# Antibody Fv substitutions against a bacterial RelE/ParE family toxin

The target is a bacterial type II toxin-antitoxin system RelE/ParE family toxin.

Target sequence: MYEIKIKPSALKEFKKLSDDIKGQIRSKVEQLREEPRHSGVSKLTGRNDVYRMRAGIYGVLFQVDDDEHIVRILSVRKRNKAYK

Starting Fv, with each chain numbered sequentially: VH: QVQLQQSDAELVKPGASVKISCKASGYNFNENSMHWVKQKPEQGLEWIGYIDQLLESPKYNEKFKGKATLTADKSSSTAYMQLNSLTSEDSAVYFCKMNVVRYWGQGTTLTVSS VL: DIVMTQSQKFMSTSLGNRVSVTCKASQNIGKFLAWFQQKPGQSPKTLIYSASKRFSGVPDRFTGSGSGTDFTLTINNVQSEDLAEYFCQQYNNEPLTFGGGTKLEIK

Backbone model:
Amino acid sequence: MYEIKIKPSALKEFKKLSDDIKGQIRSKVEQLREEPRHSGVSKLTGRNDVYRMRAGIYGVLFQVDDDEHIVRILSVRKRNKAYK
Amino acid sequence: QVQLQQSDAELVKPGASVKISCKASGYNFNENSMHWVKQKPEQGLEWIGYIDQLLESPKYNEKFKGKATLTADKSSSTAYMQLNSLTSEDSAVYFCKMNVVRYWGQGTTLTVSS
Amino acid sequence: DIVMTQSQKFMSTSLGNRVSVTCKASQNIGKFLAWFQQKPGQSPKTLIYSASKRFSGVPDRFTGSGSGTDFTLTINNVQSEDLAEYFCQQYNNEPLTFGGGTKLEIK
Repeated sequence: MYEIKIKPSALKEFKKLSDDIKGQIRSKVEQLREEPRHSGVSKLTGRNDVYRMRAGIYGVLFQVDDDEHIVRILSVRKRNKAYK
Repeated sequence: QVQLQQSDAELVKPGASVKISCKASGYNFNENSMHWVKQKPEQGLEWIGYIDQLLESPKYNEKFKGKATLTADKSSSTAYMQLNSLTSEDSAVYFCKMNVVRYWGQGTTLTVSS
Repeated sequence: DIVMTQSQKFMSTSLGNRVSVTCKASQNIGKFLAWFQQKPGQSPKTLIYSASKRFSGVPDRFTGSGSGTDFTLTINNVQSEDLAEYFCQQYNNEPLTFGGGTKLEIK
């Protein structure tokens, strides 16, 4: 299992969300503890250990540190409907 | 440097409750998990559970549900473990541990005696 | 629950020797294994995490190896301060579980 850490800025973004959305994000983030690179995760080009996943209308950006077994949550933001 | 300072040893009667504290310094408490571990003399270690910023409620080893209650005070960088309905089987040294594998507190000895 | 077995409860050695402490998991835990050292009257200290990564400040005479179910902590050039009990811990699945410990004595 990976340990989940969250940047202070991402924690502020998370705390603003409704309880329903928080629950959805928690569920997706818990999947990362067992497998941070599961099929629902997209790797960001140009940054070897940075990834993105969807949690409803929200995107979750995170970094994987395999040496420390840590997943760092970098941001939790609504996805822009203009891009796919 | 990281330091985890636990509250002093406790001597209590059966049926009481105690609240053990663990104050973190030198590390970002708000970004990390806090785990709790029980060690009885000449016996192995048992994981009690943990709390972090993302959990709605703490996670517990099933053996300790109802026995232990984990809480945290972010403003003071202090985690707490309350143990209820104490019996002689609860006599042990209790450790806090920041992160799943990293830093250990000095331990708090609990003695439950008639 | 994942059972962690340290088959040797006691080991005895001499200064300068090499010793190996073993730990076996009841199921595949990948590399989610840590080793701790506990000296008499003290709290545990982390030696190894991720099966083979040394924690900050740990001498390089401590090495960890293995993956899956079989793991080894090797102590090269044993020193007098290595008198301790050594525990493995898996962190692949909840509940997190520990081995029973191996006490190292130095002649």

All structures and binding outcomes here are computed predictions, with no affinity measurements behind them.

## Step 1: heavy-chain R102M and light-chain Y91F

In the starting design, the first incumbent, heavy-chain R102 in CDR-H3 forms a salt bridge with target E68. Light-chain Y91 in CDR-L3 pairs backbones with target M1, and both packs against and hydrogen-bonds to target H69.

Together, R102M and Y91F are predicted to be harmful. The variant has no reliable pose, so the lost charge and the lost hydroxyl are both possible causes.

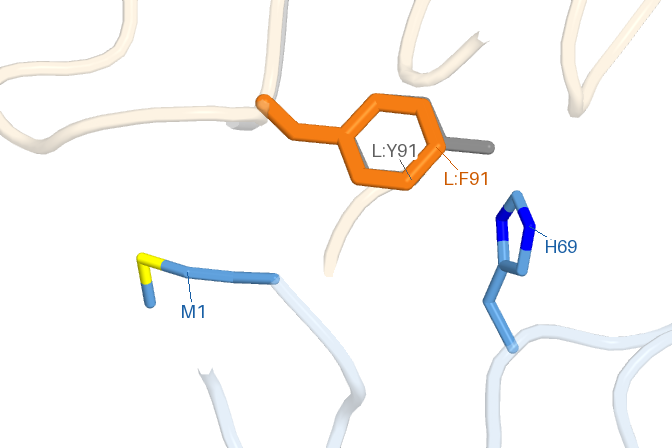
Light-chain Y91F, overlaid on the earlier pose near target M1 and H69, with the old side chain gray, the new one orange and target residues blue. Here and below, any dashes link polar atoms that lie close in one sampled model; the text goes by what most predictions agree on, which may be fewer bonds.

## Step 2: heavy-chain Y50L and D52S

Both CDR-H2 residues face target R33: Y50 packs against it and D52 forms a salt bridge.

The pair is predicted to be very helpful and becomes the incumbent. L50 only grazes R33, and S52 makes no stable contact. Elsewhere, heavy-chain E31 gains a backbone-to-backbone hydrogen bond with target I6, the backbone hydrogen bond to target R26 passes from heavy-chain L54 to Q53, and heavy-chain E56 loses its salt bridge to R26. Smaller side chains may let the loops settle more favorably, though this step cannot divide the credit.

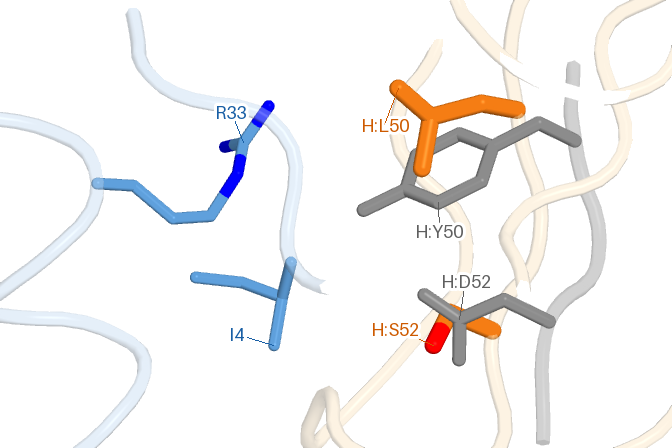
Heavy-chain Y50L and D52S with target I4 and R33.

## Step 3: heavy-chain E31Y and E56R

E31 in CDR-H1 pairs backbones with target I6 and packs against I6 and P8. E56 in CDR-H2 lies on target R26, S27 and E30, making a backbone hydrogen bond to E30 despite their like charges.

This combination is predicted to be harmful. Y31 keeps the old contacts and reaches target L11, while R56 retains only the hydrogen bond. Lost packing on the target helix, or a positive charge near R26, may outweigh any gain from the tyrosine.

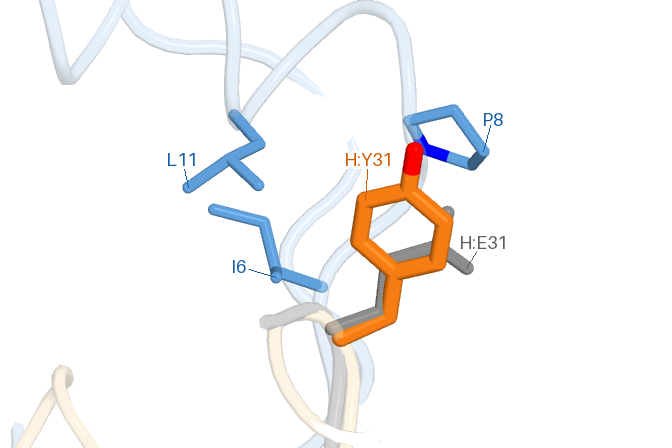
Heavy-chain E31Y with target I6, P8 and L11.

## Step 4: heavy-chain R102N

R102 still forms its salt bridge with target E68.

Replacing it with asparagine is predicted to be very harmful. N102 has no lasting target contact, probably because it is too short to reach E68 and has no charge to attract it.

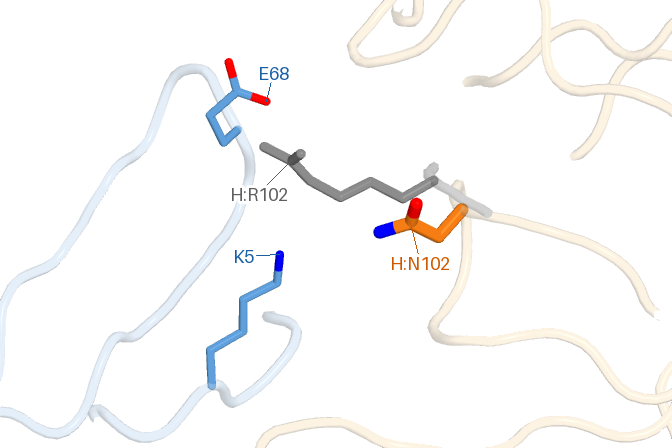
Heavy-chain R102N with target K5 and E68.

## Step 5: heavy-chain V100L and light-chain N92K

Heavy-chain V100 in CDR-H3 makes a backbone hydrogen bond to target E3. Light-chain N92 in CDR-L3 pairs backbones with target M1.

The two substitutions are predicted to be harmless but bring no clear gain, so the incumbent stays. L100 packs against target M1 and E3, and K92 only brushes target M1 and E34. New packing appears to offset lost hydrogen bonds, including one from heavy-chain H35 to E3.

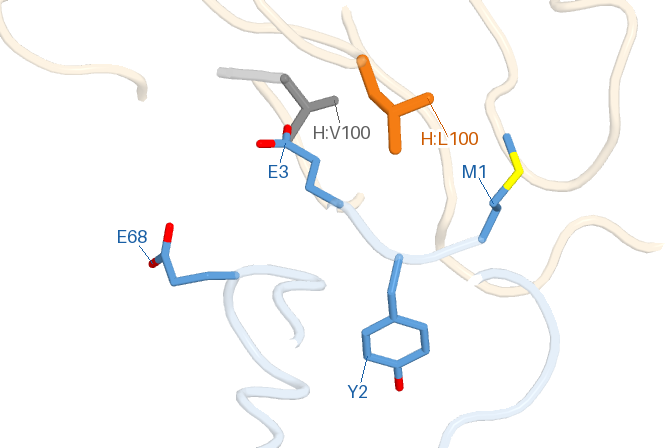
Heavy-chain V100L with target M1, Y2, E3 and E68.

## Step 6: heavy-chain N32E and light-chain K53H

Heavy-chain N32 in CDR-H1 rests against target K5. Light-chain K53 in CDR-L2 packs on target D67 and forms a salt bridge with it.

The pair is predicted to be very harmful, and its pose is uncertain. A mostly neutral histidine would give up the salt bridge, and glutamate might be repelled by target E3 despite the attraction of K5. Neither explanation is tested alone.

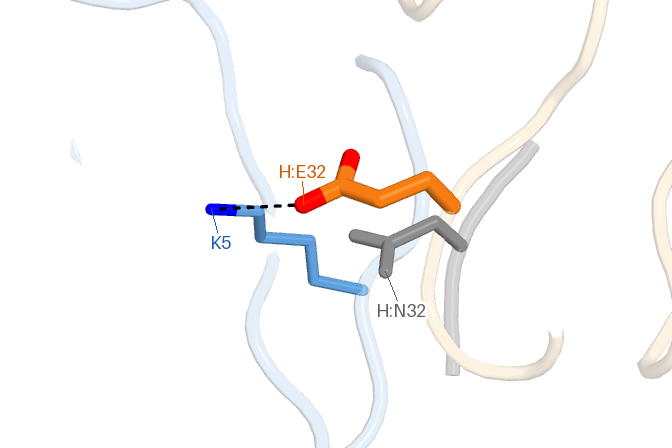
Heavy-chain N32E with target K5.

## Step 7: heavy-chain L55E

L55 in CDR-H2 packs against E30 and R33 on the target helix.

Glutamate here is predicted to be very harmful, leaving no dependable pose. It could in principle pair with R33, but it removes a nonpolar surface and probably crowds negative charge beside target E30 and heavy-chain E56.

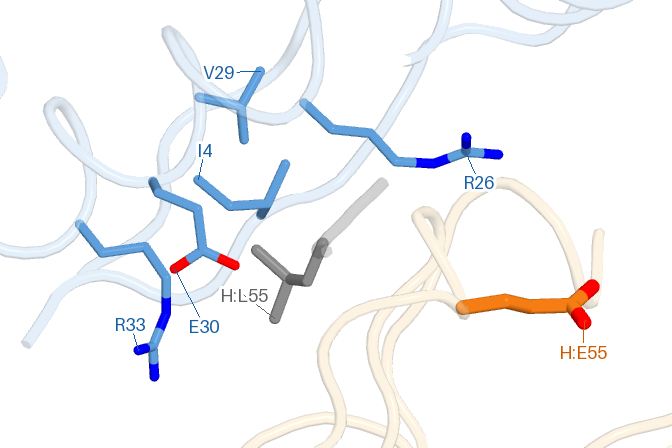
Heavy-chain L55E, overlaid on the earlier pose near target I4, R26, V29, E30 and R33.

## Step 8: heavy-chain R102Y

The incumbent's R102 is paired with target E68 through a salt bridge.

Tyrosine is predicted to be harmful, though less so than asparagine. Y102 packs against E68 and hydrogen-bonds to it, which suggests that a long neutral side chain recovers part of what arginine provides.

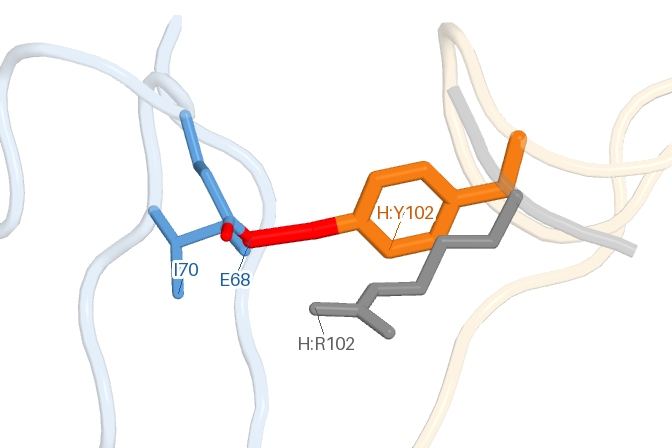
Heavy-chain R102Y with target E68 and I70.

## Step 9: light-chain Y49D and S50G

Framework residue Y49 packs against target D67 and E68. S50 in CDR-L2 touches D67 and hydrogen-bonds to it.

These substitutions are predicted to be very harmful. Both new residues make only glancing contact with the target loop. The likely cost is lost packing and hydrogen bonding, together with a carboxylate facing an already acidic patch.

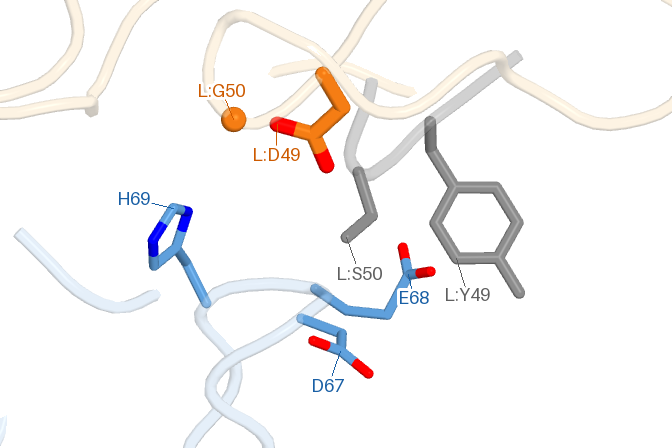
Light-chain Y49D and S50G with target D67, E68 and H69.

## Step 10: heavy-chain L54R and light-chain Y49M

Heavy-chain L54 in CDR-H2 sits against the hydrophobic target residues I4, I6 and F14. Light-chain Y49 covers target D67 and E68.

The combination is predicted to be very harmful, and the pose shifts. R54 hydrogen-bonds to the I6 backbone and packs on target I6 and L11, while M49 keeps only E68. Heavy-chain E31 loses its hold on target I6 and P8. A charged side chain plausibly fits the hydrophobic patch poorly, although Y49M may contribute.

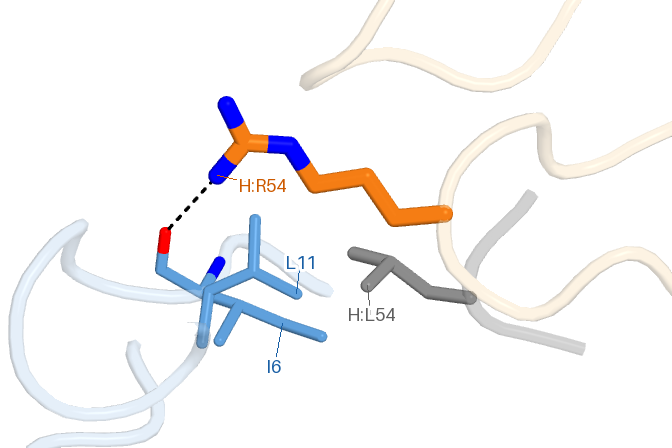
Heavy-chain L54R with target I6 and L11, the earlier binder overlaid on the new pose.

## Step 11: heavy-chain V100H

V100 engages the target through a backbone hydrogen bond to E3.

Histidine is predicted to be helpful, and this variant becomes the incumbent. H100 keeps that bond, packs against target E3 and H69, and hydrogen-bonds to the target E68 backbone. Its ring seems to link the N-terminal strand with the acidic loop, offering a polar group that valine and leucine lack.

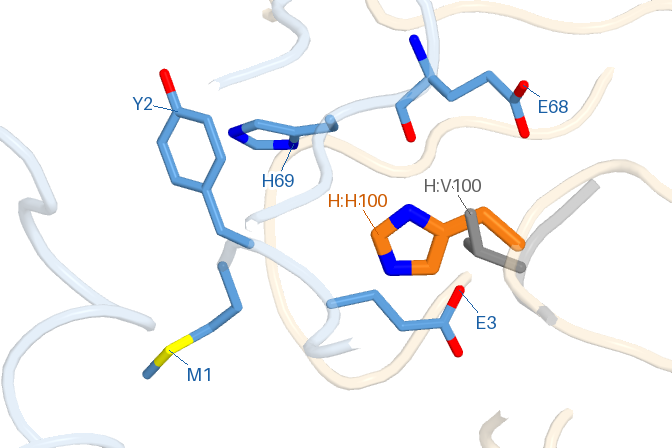
Heavy-chain V100H with target M1, Y2, E3, E68 and H69.

## Step 12: heavy-chain L50Y

L50 makes only marginal contact with target R33.

Restoring the original tyrosine is predicted to be very harmful. Y50 hydrogen-bonds to R33, but heavy-chain L55 loses its packing on target E30, and heavy-chain E56 loses its backbone hydrogen bond there. The larger ring may displace CDR-H2, which supports a role for Y50L in step 2.

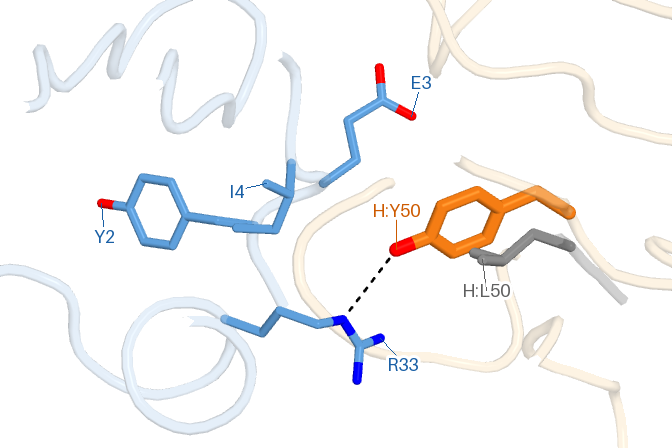
Heavy-chain L50Y with target Y2, E3, I4 and R33.

## Step 13: light-chain N92K

N92 pairs its backbone with that of target M1.

On its own, lysine is predicted to be harmful. K92 keeps the backbone bond, while light-chain F32 gains packing on target M1 and Y2 and heavy-chain E56 loses packing on target E30. These scattered changes do not clearly explain the result.

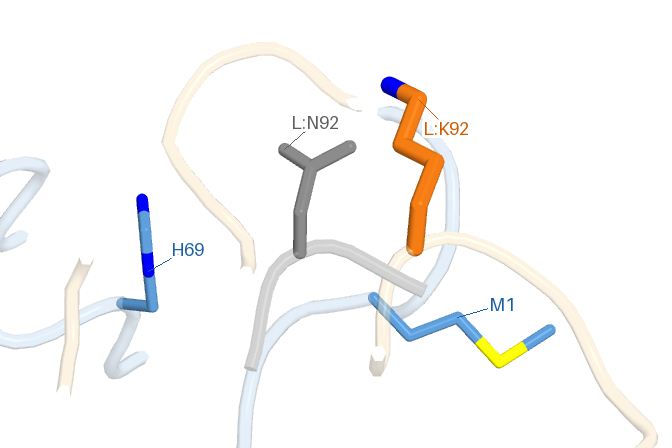
Light-chain N92K with target M1 and H69.

## Step 14: light-chain F32N and N92K

F32 in CDR-L1 packs against target D66 and H69, and N92 has its backbone bond to target M1.

This pair is predicted to be helpful and replaces the incumbent. N32 touches only H69, and K92 keeps the M1 bond. Heavy-chain H100 gains packing on target I70 but loses its backbone hydrogen bond to target E3. Comparison with step 13 shows that F32N helps when K92 is present, perhaps because a smaller polar residue better suits the acidic loop. F32N alone is untested.

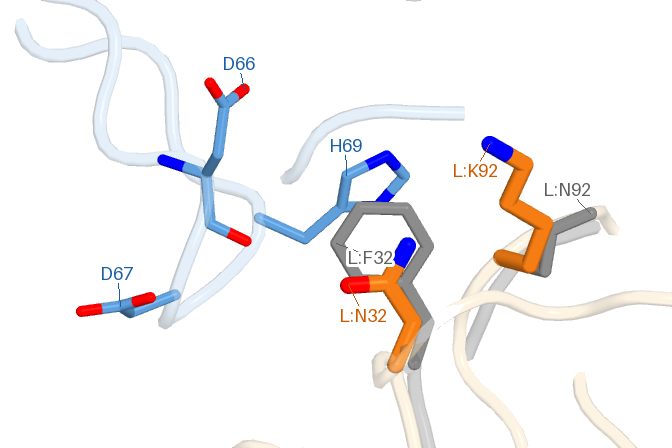
Light-chain F32N and N92K with target D66, D67 and H69.

## Step 15: heavy-chain H35F and light-chain Y91S

Heavy-chain H35 in CDR-H1 hydrogen-bonds to target E3. Light-chain Y91 now packs on target E68 and H69, with hydrogen bonds to H69 and the target D67 backbone.

Changing both is predicted to be very harmful, and no trustworthy pose emerges. Phenylalanine cannot supply the bond to E3, and serine lacks tyrosine's reach and surface, so either could be responsible.

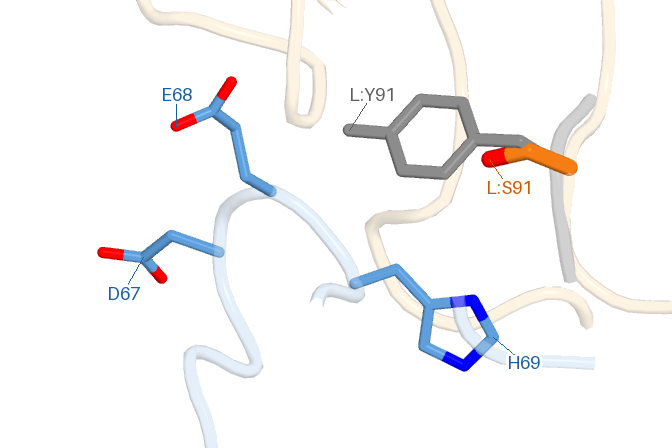
Light-chain Y91S, overlaid on the earlier pose near target D67, E68 and H69.

## Step 16: heavy-chain R102V and light-chain S50K

Heavy-chain R102 forms a salt bridge with target E68 while lying near the like-charged target K5. Light-chain S50 packs on target D67 and hydrogen-bonds to its backbone.

The pair is predicted to be very harmful. V102 makes no persistent contact, K50 bonds to the target D66 backbone instead, and light-chain Y91 loses its hydrogen bonds to D67 and H69. Losing the salt bridge probably matters, as in steps 4 and 8, but the lysine may also disturb the fit.

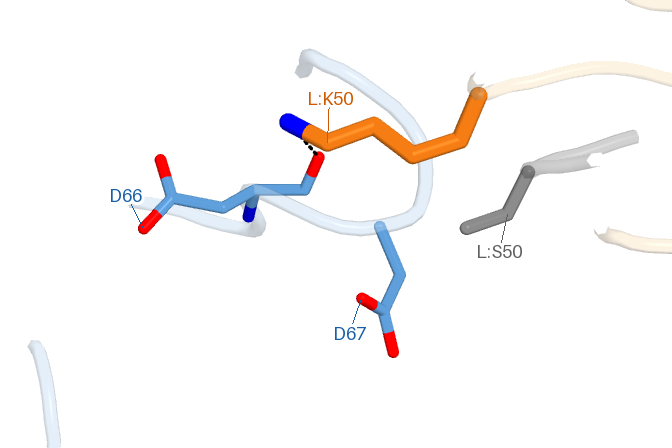
Light-chain S50K with target D66 and D67.

## What the predictions favor

The best design is the step 14 variant, carrying heavy-chain Y50L, D52S and V100H and light-chain F32N and N92K. It is predicted to bind far better than the starting Fv, with a confidently modelled interface.

Final Fv: VH: QVQLQQSDAELVKPGASVKISCKASGYNFNENSMHWVKQKPEQGLEWIGLISQLLESPKYNEKFKGKATLTADKSSSTAYMQLNSLTSEDSAVYFCKMNHVRYWGQGTTLTVSS VL: DIVMTQSQKFMSTSLGNRVSVTCKASQNIGKNLAWFQQKPGQSPKTLIYSASKRFSGVPDRFTGSGSGTDFTLTINNVQSEDLAEYFCQQYKNEPLTFGGGTKLEIK

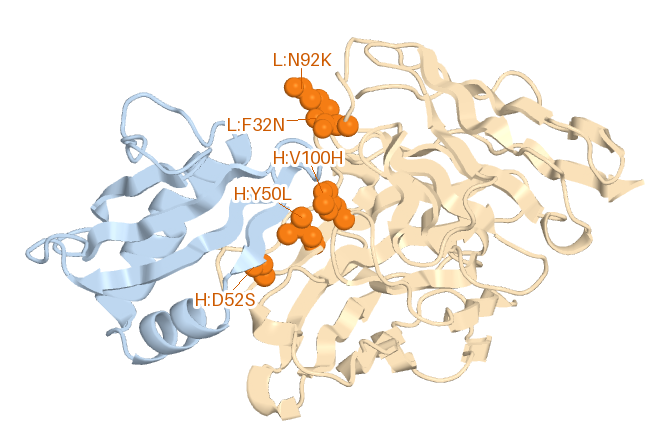
The final complex, with the target pale blue, the binder pale orange and side chains that differ from the start as orange spheres.

Around the acidic target loop, the predictions favor positive charges and hydrogen-bonding rings: heavy-chain R102 for E68, light-chain K53 for D67, and light-chain Y49 and Y91 across E68 and H69. Small polar residues suit light-chain positions 50 and, alongside K92, 32. At the target's N-terminal strand, heavy-chain H35 and H100 engage E3, while the backbones of heavy-chain E31 and light-chain K92 pair with I6 and M1.

CDR-H2 appears to need nonpolar side chains at heavy-chain L54, against target I4, I6 and F14, and at L55, against target E30 and R33. Leucine is preferred to tyrosine at heavy-chain position 50. Support is firmest for heavy-chain L50, L55, H100 and R102, where single substitutions isolate the effect.

The predictions argue against removing the charge of heavy-chain R102, placing charges at those CDR-H2 packing positions, or adding acid beside target D67 and E68. An extra contact, such as heavy-chain Y50 bonding to target R33, is not favored when the surrounding loop loses its fit.